# Redesigning an antibody Fv against ThiS: an annotated walk-through

The target is thiamine biosynthesis protein ThiS from Anaerococcus.

Target sequence: MVLINGKEVKIKNEISLYEFLKENKFDPHFVAVEVNQELVKRENFKNFLVKDGYKVEVFSFVGGG

Starting antibody, heavy and light variable domains: VH: QVQLVQSGAEVKKPGSSVKVSCKASGGSSSLDLVSWVRQAPGQGLEWMGWIVPKFGMDNYAQKFQGRVIITADESSNTAYMELNSLKSEDTAVYYCAKEVLAVKDGGHKYLYGVPEIWGQGTMVTVSS VL: DIVLTQTPLSLPVSLGDQASISCRSSQSLLNSLGEYSLHWYLQKPGQSPKLLIYKASNRASGVPDRFSGSGSGTDFTLKISRVEAEDLGVYFCSQNVIRYPTTFGAGTKLELK

The two are predicted to dock like this:
């Protein structure tokens, strides 16, 4: 189980933060992310692996549409 | 009351670079989101980009991609805009503006801001 | 990019007149919070822009009640109920829908007849 903004979600396998965000309906270009209370820079989203037990905090910049 | 104080006017030759500073002071002086906007003489406002230092994020207008570098020094509450390969059409007043970012929690965390506080502007003149 | 079209570009008035300025966007400015990311600024000669109205209808701190903003979707209006001399200058609408580059209207010059 991974926590995303306090909500439990399941992951089948380790997954990049970039793909994890997309699967949870976030736009990776317009979010700030902390994993286990540490900032992950946007440039590292594709290389950062999300693992079981991680706590992910996603801050969405407001968009229109 | 928060104020943004920009560096002084500059006269530059074509092909050179300029680096404009924008220091937050007074009240709550943290940098949240700092935008850079320019205004050519007699013209409208043109957004160049922004930086959110806390989150290590930046965004640039496509027109300026590759020529502009926006940075910040959180320890001094100062943002910078460097524009390279200057041309005469870059003659303008350059403004920084601070957006206070708000977090709205209701199961989702949102960041939004409004450019509320503007620096006094920095005139950059590019001429031979 | 989101294009903001202001009308009129020049608005001659007498002091005490009511003034109305339009800003039309090429796309909806509604954000995911149910708010419109449309703001109004006044720029007096030799000065930086000053925020008047944010999120379509909210007056910024210190802005007199004679200023009001309204609108929804793509059509927005700034009204001044009784123009005073300190209100003269150029008015800009702006949008900062973050998925798009920030853009500004071309401006409306409020000037004496």
């Amino acid at each position: 189980m991974v926590l995303i903004n306090g909500k439990e979600v399941k992951i089948k396998n380790e997954i990049s933060l970039y793909e994890f965000l997309k699967e949870n309906k976030f736009d990776p270009h317009f979010v700030a992310v902390e994993v286990n209370q540490e900032l992950v820079k946007r440039e590292n989203f594709k290389n950062f692996l999300v693992k079981d037990g991680y706590k992910v905090e996603v801050f969405s910049f407001v968009g229109g549409g | 009351q928060v104020q943004l104080v920009q560096s002084g006017a500059e006269v530059k030759k074509p092909g050179s670079s300029v680096k404009v500073s924008c220091k937050a002071s007074g009240g709550s002086s943290s940098l949240d989101l700092v935008s850079w906007v320019r205004q050519a003489p007699g013209q409208g406002l043109e957004w160049m980009g922004w930086i959110v230092p806390k989150f290590g994020m930046d965004n640039y207008a496509q027109k300026f991609q590759g020529r502009v570098i926006i940075t910040a020094d959180e320890s001094s509450n100062t943002a910078y805009m460097e524009l390279n390969s200057l041309k005469s059409e870059d003659t303008a007043v350059y403004y920084c503006a601070k957006e206070v970012l708000a977090v709205k929690d209701g199961g989702h965390k949102y960041l939004y801001g409004v450019p509320e506080i503007w620096g006094q502007g920095t005139m950059v003149t590019v001429s031979s | 990019d989101i294009v903001l079209t202001q009308t009129p570009l020049s608005l001659p008035v007498s002091l005490g007149d009511q003034a109305s300025i339009s800003c039309r966007s090429s796309q909806s400015l509604l954000n995911s919070l149910g708010e419109y990311s449309l703001h109004w600024y006044l720029q007096k000669p030799g000065q930086s822009p000053k925020l008047l109205i944010y999120k379509a209808s909210n007056r910024a701190s210190g802005v007199p009640d004679r200023f009001s903003g309204s609108g929804s979707g793509t059509d927005f209006t700034l009204k001044i109920s009784r123009v005073e001399a300190e209100d003269l200058g150029v008015y800009f609408c702006s949008q900062n829908v973050i998925r798009y580059p920030t853009t500004f209207g071309a401006g409306t010059k409020l000037e004496l007849k």

Nothing here was tested at the bench: the structures and every effect on binding are a model's predictions. Residues are numbered sequentially along each chain as shown.

## 1. Heavy Leu111→Arg and light Ser28→Thr

The first candidate carries two mutations. Heavy Leu111, in CDR-H3, rests against target Phe59 and Phe61, and its backbone pairs with the backbones of Ser60 and Val62. Light Ser28, in CDR-L1, has no lasting contact with the target.

The pair is predicted to be tolerated, with no real change in binding, so the template stays as it is. The modelled pose shifts: Arg111 only grazes Val62, and heavy Lys109 loses its salt bridge with target Glu57. Heavy Phe55 and Met57 pick up Phe59 and Phe30, which may offset the loss.

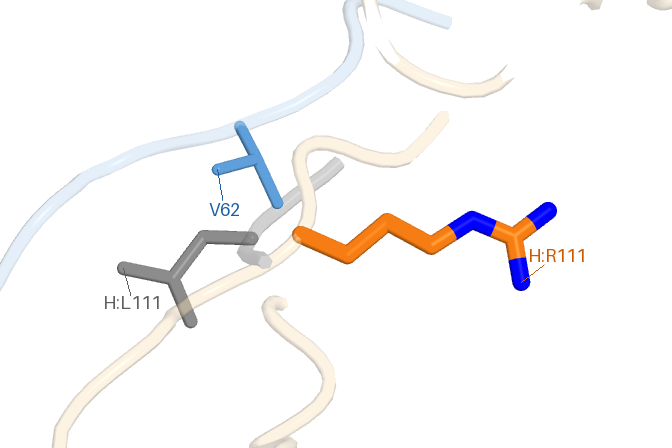
Heavy Leu111→Arg near target Val62, with the old side chain in gray, the new one in orange and the target in blue; the old binder is laid onto the new pose. Here and below, any dashes link polar atoms that lie close in one sampled model; only those that persist from model to model count as bonds in the text.

## 2. Heavy Lys104→Glu and light Arg99→Tyr

Heavy Lys104, in CDR-H3, makes no lasting contact with the target. Light Arg99, in CDR-L3, lies against target Phe30.

By the model, this candidate is about as likely to bind as the template, which is kept. Glu104 is as free of the target as Lys104 was, and Tyr99 still covers Phe30, though neighboring light Ile98 loses its own contact there. An aromatic ring can plausibly replace arginine against a phenylalanine.

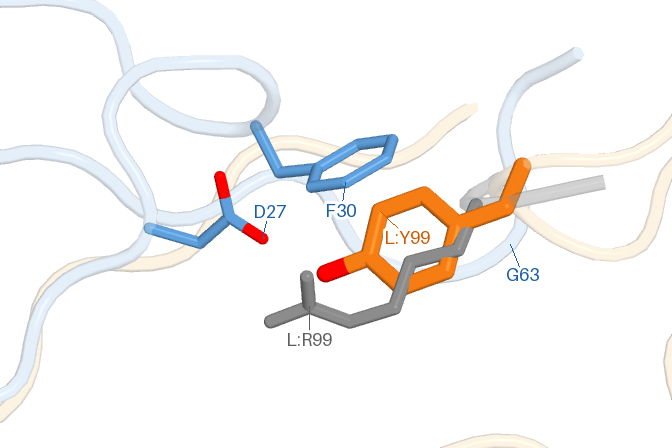
Light Arg99→Tyr, with target Asp27, Phe30 and Gly63 drawn.

## 3. Heavy Leu111→Met and light Asn31→Ser

Heavy Leu111 again changes, losing the side chain that sits on target Phe59 and Phe61. Light Asn31, in CDR-L1, touches Val62.

The calculation neither favors nor disfavors the pair, and the template is unchanged. Met111 keeps both phenylalanine contacts and both backbone pairings, while the smaller Ser31 merely brushes Val62. Methionine is nonpolar and flexible, which probably lets it fill leucine's place.

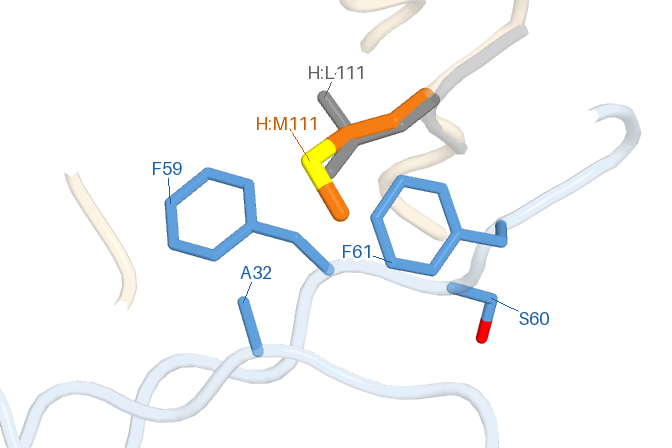
Heavy Leu111→Met, with target Ala32, Phe59, Ser60 and Phe61 drawn.

## 4. Heavy Ala102→Ile and light Tyr100→Leu

Neither starting residue, heavy Ala102 in CDR-H3 or light Tyr100 in CDR-L3, has a lasting contact with the target.

Predicted binding is stronger, and this candidate becomes the template, carrying heavy Ile102 and light Leu100 forward. The new side chains do not touch the target either. The changes appear elsewhere: heavy Met57 reaches Phe30, and heavy Asp58 forms a salt bridge with target Arg42. Any benefit would have to be indirect, and the contacts do not show how it arises or which mutation matters.

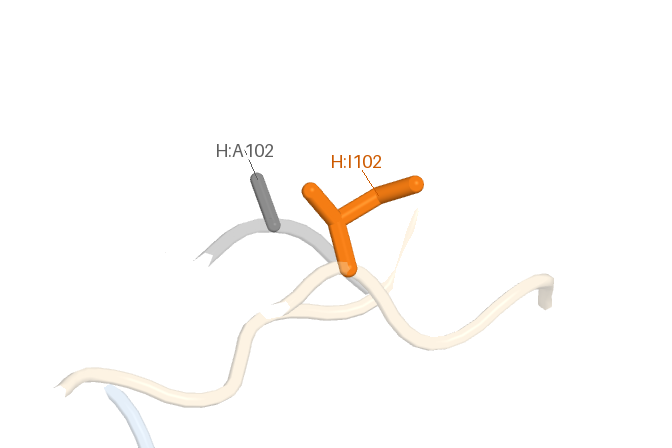
Heavy Ala102→Ile, with no target residue close enough to be drawn.

## 5. Light Asn31→Lys and light Ile98→Glu

Both mutations are in the light chain. Asn31 touches target Val62, and Ile98, in CDR-L3, sits against Phe30 and Phe61.

This candidate is less likely to bind, by the model, and the template remains. Neither Lys31 nor Glu98 is placed with confidence, so their new contacts cannot be read. A likely reason is that both put a charge beside nonpolar target side chains, but the pair does not show which one costs more.

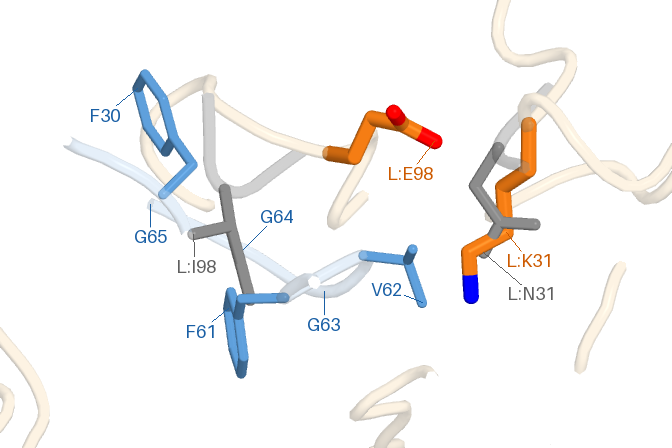
Light Asn31→Lys and Ile98→Glu, with target Phe30, Phe61, Val62, Gly63, Gly64 and Gly65 drawn.

## 6. Heavy Leu111→Pro and light Ile98→Val

Heavy Leu111 still combines its hold on target Phe59 and Phe61 with backbone pairing to Ser60 and Val62. Light Ile98 still covers Phe30 and Phe61.

The pair is predicted to be severely damaging, and the template is retained. The model cannot settle either new residue. Proline has no backbone N–H to give to a hydrogen bond, so it may disrupt the pairing at position 111. Valine is a milder change, but its share is not isolated.

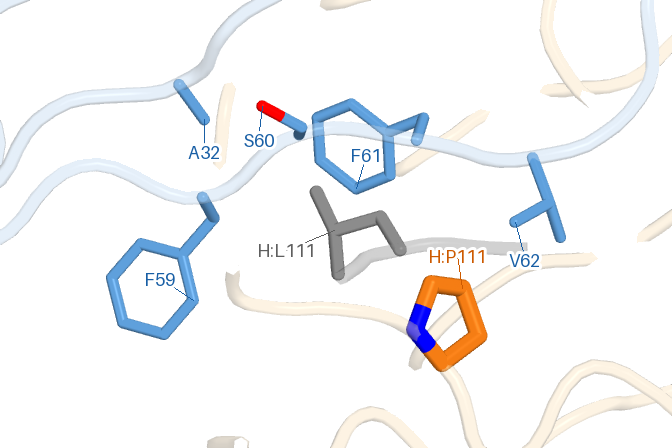
Heavy Leu111→Pro, with target Ala32, Phe59, Ser60, Phe61 and Val62 drawn.

## 7. Heavy Lys54→Phe and heavy Lys109→Glu

Heavy Lys54, in CDR-H2, just reaches target Leu39. Heavy Lys109, in CDR-H3, does more: it forms a salt bridge with Glu57, lies against Phe59 and pairs backbone to backbone with Ser60.

The calculation disfavors this candidate, leaving the template in place. Phe54 finds no lasting contact, and the pose shifts so that Glu109 meets Val62 instead. The reversed charge at 109 probably hurts, since two acidic side chains, Glu109 and target Glu57, would repel each other.

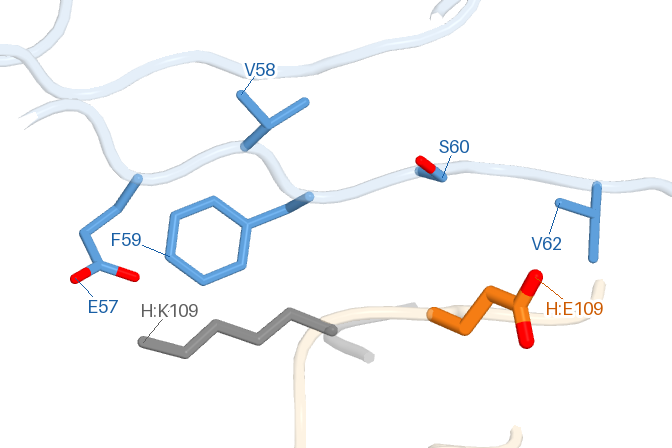
Heavy Lys109→Glu, with target Glu57, Val58, Phe59, Ser60 and Val62 drawn.

## 8. Heavy Tyr110→Val and light Ser32→Thr

Heavy Tyr110, in CDR-H3, contacts target Ser60 and Val62. Light Ser32, in CDR-L1, pairs backbone to backbone with Gly63.

Predicted binding is weaker, and the template does not change. Val110 keeps Val62 but not Ser60, while Thr32 only skims Val62 and no longer pairs with Gly63. Valine's smaller surface may contribute, as may the missing backbone bond; the two effects cannot be separated.

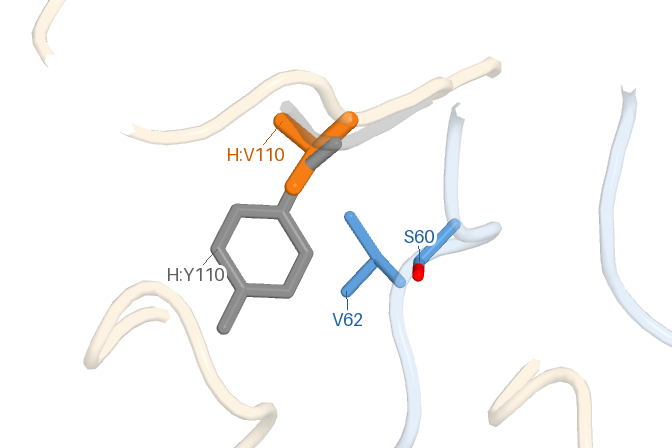
Heavy Tyr110→Val, with target Ser60 and Val62 drawn.

## 9. Heavy Phe55→Gln and heavy Lys109→Arg

Heavy Phe55, in CDR-H2, lies on target Ala32 and Leu39. Heavy Lys109 again holds Glu57, Phe59 and Ser60.

The model rates this candidate less likely to bind than the template, which stands. Arg109 reproduces all of lysine's listed contacts, including the salt bridge. Gln55 keeps Ala32 and gains a backbone pairing with Arg42, but gives up Leu39. Trading an aromatic ring for a polar side chain on this nonpolar patch is the likelier cost, though neither mutation is tested alone.

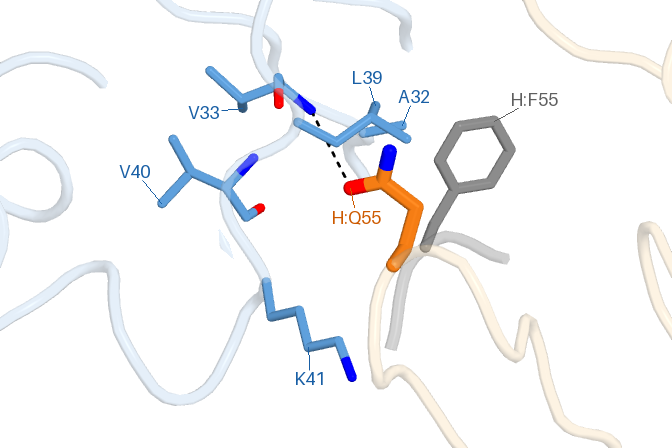
Heavy Phe55→Gln, with target Ala32, Val33, Leu39, Val40 and Lys41 drawn.

## 10. Heavy His108→Gln and light Ile98→Ser

Heavy His108, in CDR-H3, has no lasting contact with the target. Light Ile98 is the residue that covers target Phe30 and Phe61.

Together the mutations are predicted to be strongly advantageous, and heavy Gln108 and light Ser98 join the template. Gln108 stays clear of the target, and Ser98 only skims Val62, Gly63 and Gly64. Meanwhile heavy Leu33 gains Phe61 and Gly65, and heavy Trp50 gains Phe30. Perhaps the smaller serine leaves room for these heavy-chain contacts, but the pair does not prove it.

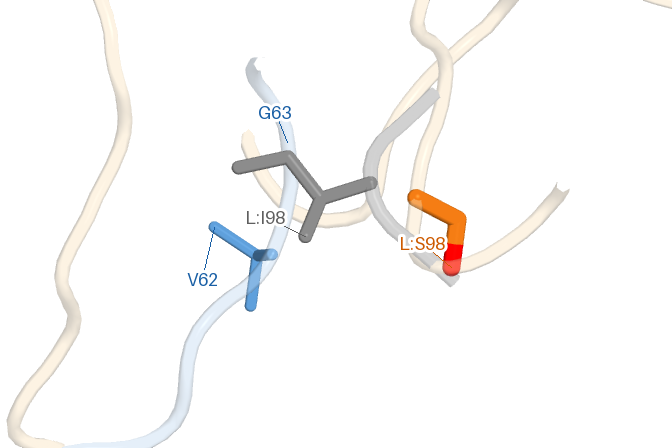
Light Ile98→Ser, with target Val62 and Gly63 drawn and the old binder laid onto the new pose.

## 11. Heavy Leu33→Gly and heavy Val52→Ile

Heavy Leu33, in CDR-H1, now rests on target Phe61 and Gly65. Heavy Val52, in CDR-H2, has no lasting contact in this template.

The combination is predicted to be damaging, so the template is kept. Ile52 gains Phe61, but Gly33 touches nothing, and heavy Trp50 and Met57 both let go of Phe30. Glycine has no side chain with which to replace leucine's nonpolar contact, a plausible reason for the loss.

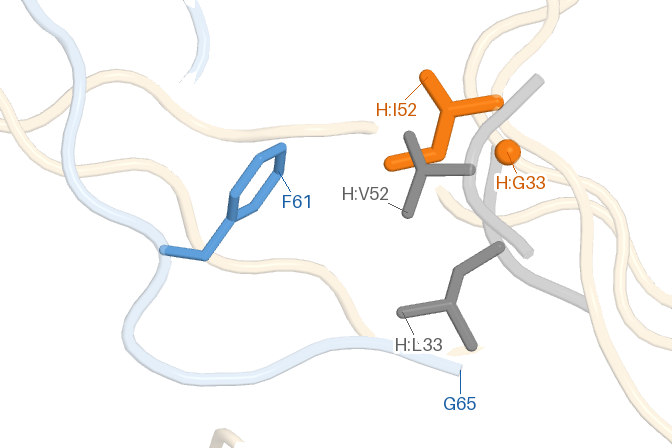
Heavy Leu33→Gly and Val52→Ile, with target Phe61 and Gly65 drawn.

## 12. Heavy Lys54→Arg and light Val97→Phe

Heavy Lys54 now lies along target Leu39. Light Val97, in CDR-L3, makes no lasting contact.

This candidate is favored by the calculation and becomes the template, adding heavy Arg54 and light Phe97. Arg54 keeps its positive charge but only grazes Leu39 and Lys41, and Phe97 does not touch the target. Heavy Leu111 gains Ser60 and heavy Tyr112 gains Val62, while light Arg99 loses a salt bridge with Asp27. These mixed changes do not clearly explain the improvement.

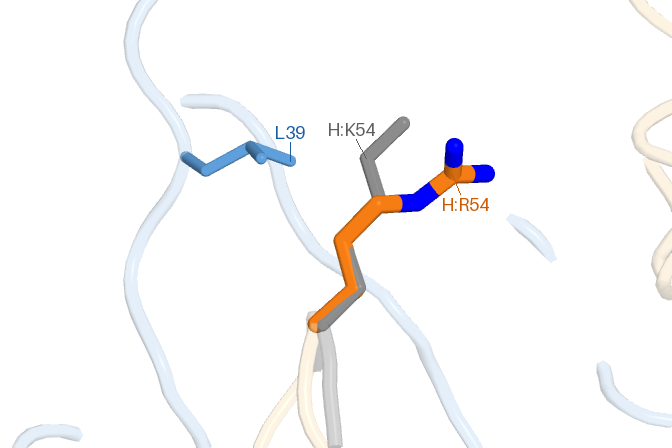
Heavy Lys54→Arg, with target Leu39 drawn.

## 13. Heavy Leu101→Asp and heavy Leu111→Ile

Both mutations are in CDR-H3. Leu101 makes no lasting contact with the target, whereas Leu111 now touches Phe59, Ser60 and Phe61 and keeps its backbone pairings.

Predicted binding is far weaker, and the template is unaltered. Ile111 keeps everything except Ser60, and Asp101 remains off the target. Farther away, heavy Leu33 loses Phe61 and heavy Trp50 loses Phe30. Putting a charge in place of a nonpolar side chain at 101 may unsettle the loop, but the contacts cannot confirm that.

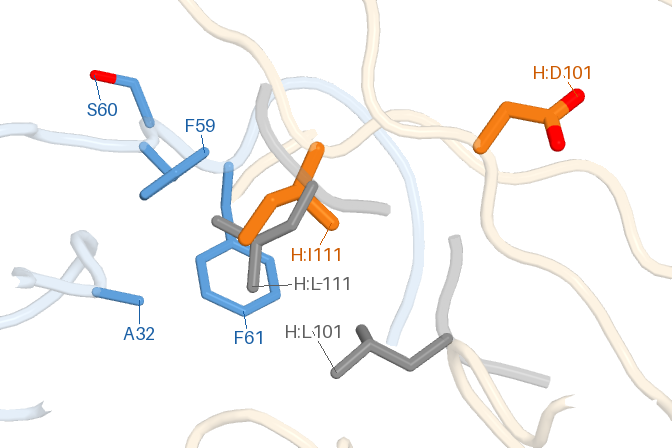
Heavy Leu101→Asp and Leu111→Ile, with target Ala32, Phe59, Ser60 and Phe61 drawn.

## 14. Heavy Leu111→Ile and light Arg99→Tyr

Heavy Leu111 has the same contacts as before. Light Arg99 covers target Phe30, and its side chain hydrogen-bonds to the backbone of Phe61.

The model disfavors this pair, and the template carries on. Ile111 again drops Ser60. Tyr99 touches Phe30, Phe61 and Arg42 and hydrogen-bonds to Arg42, yet heavy Trp50 loses Phe30 and heavy Phe55 loses Leu39. Isoleucine branches closer to the backbone than leucine, which may suit this site less well.

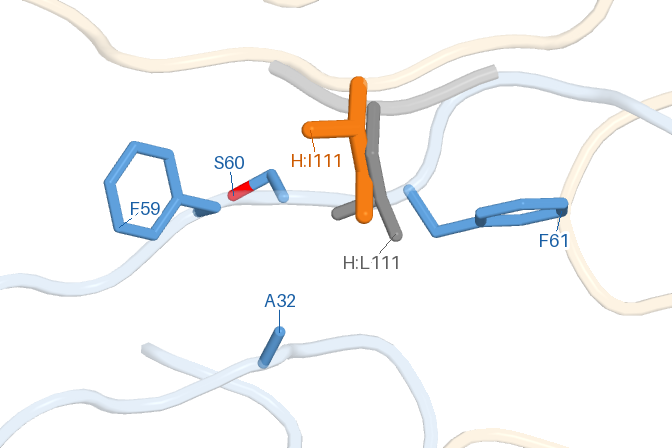
Heavy Leu111→Ile, with target Ala32, Phe59, Ser60 and Phe61 drawn.

## 15. Heavy Val52→Ile and heavy Leu111→Ile

Heavy Val52 has no lasting contact, while heavy Leu111 still holds target Phe59, Ser60 and Phe61.

The candidate is less likely to bind, by the model, and does not replace the template. Ile52 gains Phe61, and Ile111 adds a backbone pairing with Gly63 while losing Ser60. Against that, heavy Leu33 and Glu99 lose Gly65, and the backbone of heavy Asp58 loses its bond to His29. Isoleucine's different shape at 111 may again play a part, but the mutations are not separated.

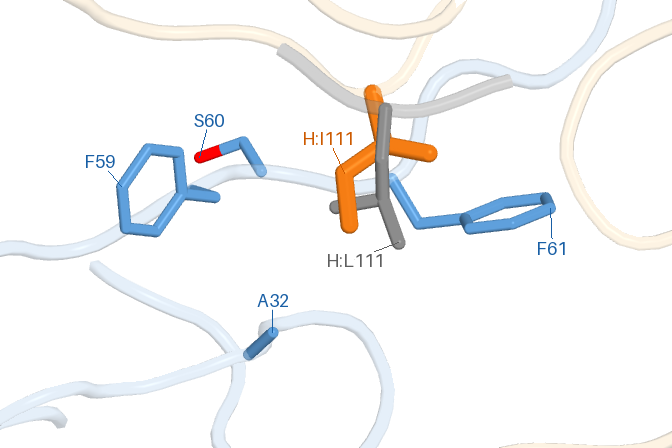
Heavy Leu111→Ile, with target Ala32, Phe59, Ser60 and Phe61 drawn.

## 16. Heavy Leu33→Gln and light Ser32→Asp

Heavy Leu33 rests on target Phe61 and Gly65. Light Ser32 just brushes Val62.

The pair is predicted to be highly damaging, and the template survives. Gln33 only skims Phe61 and Gly64, and Asp32 stays at the edge of Val62. Backbone bonds from heavy Pro53, Phe55 and Asp58 also disappear. Polar glutamine is probably a poor substitute for leucine beside Phe61, though the new charge at light 32 may contribute.

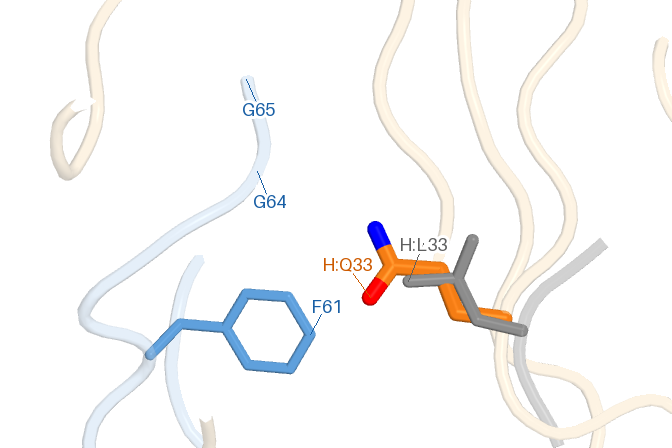
Heavy Leu33→Gln, with target Phe61, Gly64 and Gly65 drawn.

## The final design

The best design is the template set by candidate 12. It carries heavy Arg54, Ile102 and Gln108 with light Phe97, Ser98 and Leu100, and is predicted to bind far better than the starting antibody.

Final antibody, heavy and light variable domains: VH: QVQLVQSGAEVKKPGSSVKVSCKASGGSSSLDLVSWVRQAPGQGLEWMGWIVPRFGMDNYAQKFQGRVIITADESSNTAYMELNSLKSEDTAVYYCAKEVLIVKDGGQKYLYGVPEIWGQGTMVTVSS VL: DIVLTQTPLSLPVSLGDQASISCRSSQSLLNSLGEYSLHWYLQKPGQSPKLLIYKASNRASGVPDRFSGSGSGTDFTLKISRVEAEDLGVYFCSQNFSRLPTTFGAGTKLELK

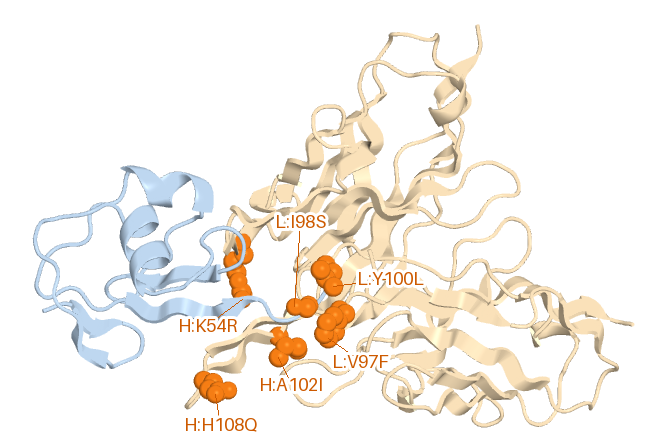
The whole final complex, with the target in pale blue, the binder in pale orange and the side chains that differ from the start as orange spheres.

## What this target wants from a binder

The predictions favor a mostly heavy-chain interface built around the target's phenylalanines. At heavy 33 they favor a nonpolar side chain against Phe61: the glycine and glutamine candidates both fall behind. Heavy Trp50 and Met57 extend that surface over Phe30 and Phe61, and an aromatic residue at heavy 55 suits Ala32 and Leu39.

Heavy 109 should be positively charged to meet Glu57. Arginine keeps lysine's contacts, although its one candidate is weaker overall; glutamate reverses the charge. At heavy 111, leucine remains the safest choice. Methionine and even arginine are tolerated, while isoleucine appears in three weaker candidates and proline in a much weaker one, always with a partner mutation. Tyrosine at heavy 110 also looks worth keeping.

On the light chain, small, neutral serine at 98 accompanies a large predicted gain, whereas glutamate and valine appear in losing pairs. Position 99 can cover Phe30 with arginine or tyrosine, but tyrosine's result depends on its partner and template.

The predictions advise against unmatched charge beside the nonpolar patches, and against judging a mutation by its own contacts alone. Several favored changes never firmly touch the target, and because all were made in pairs, their separate effects remain open.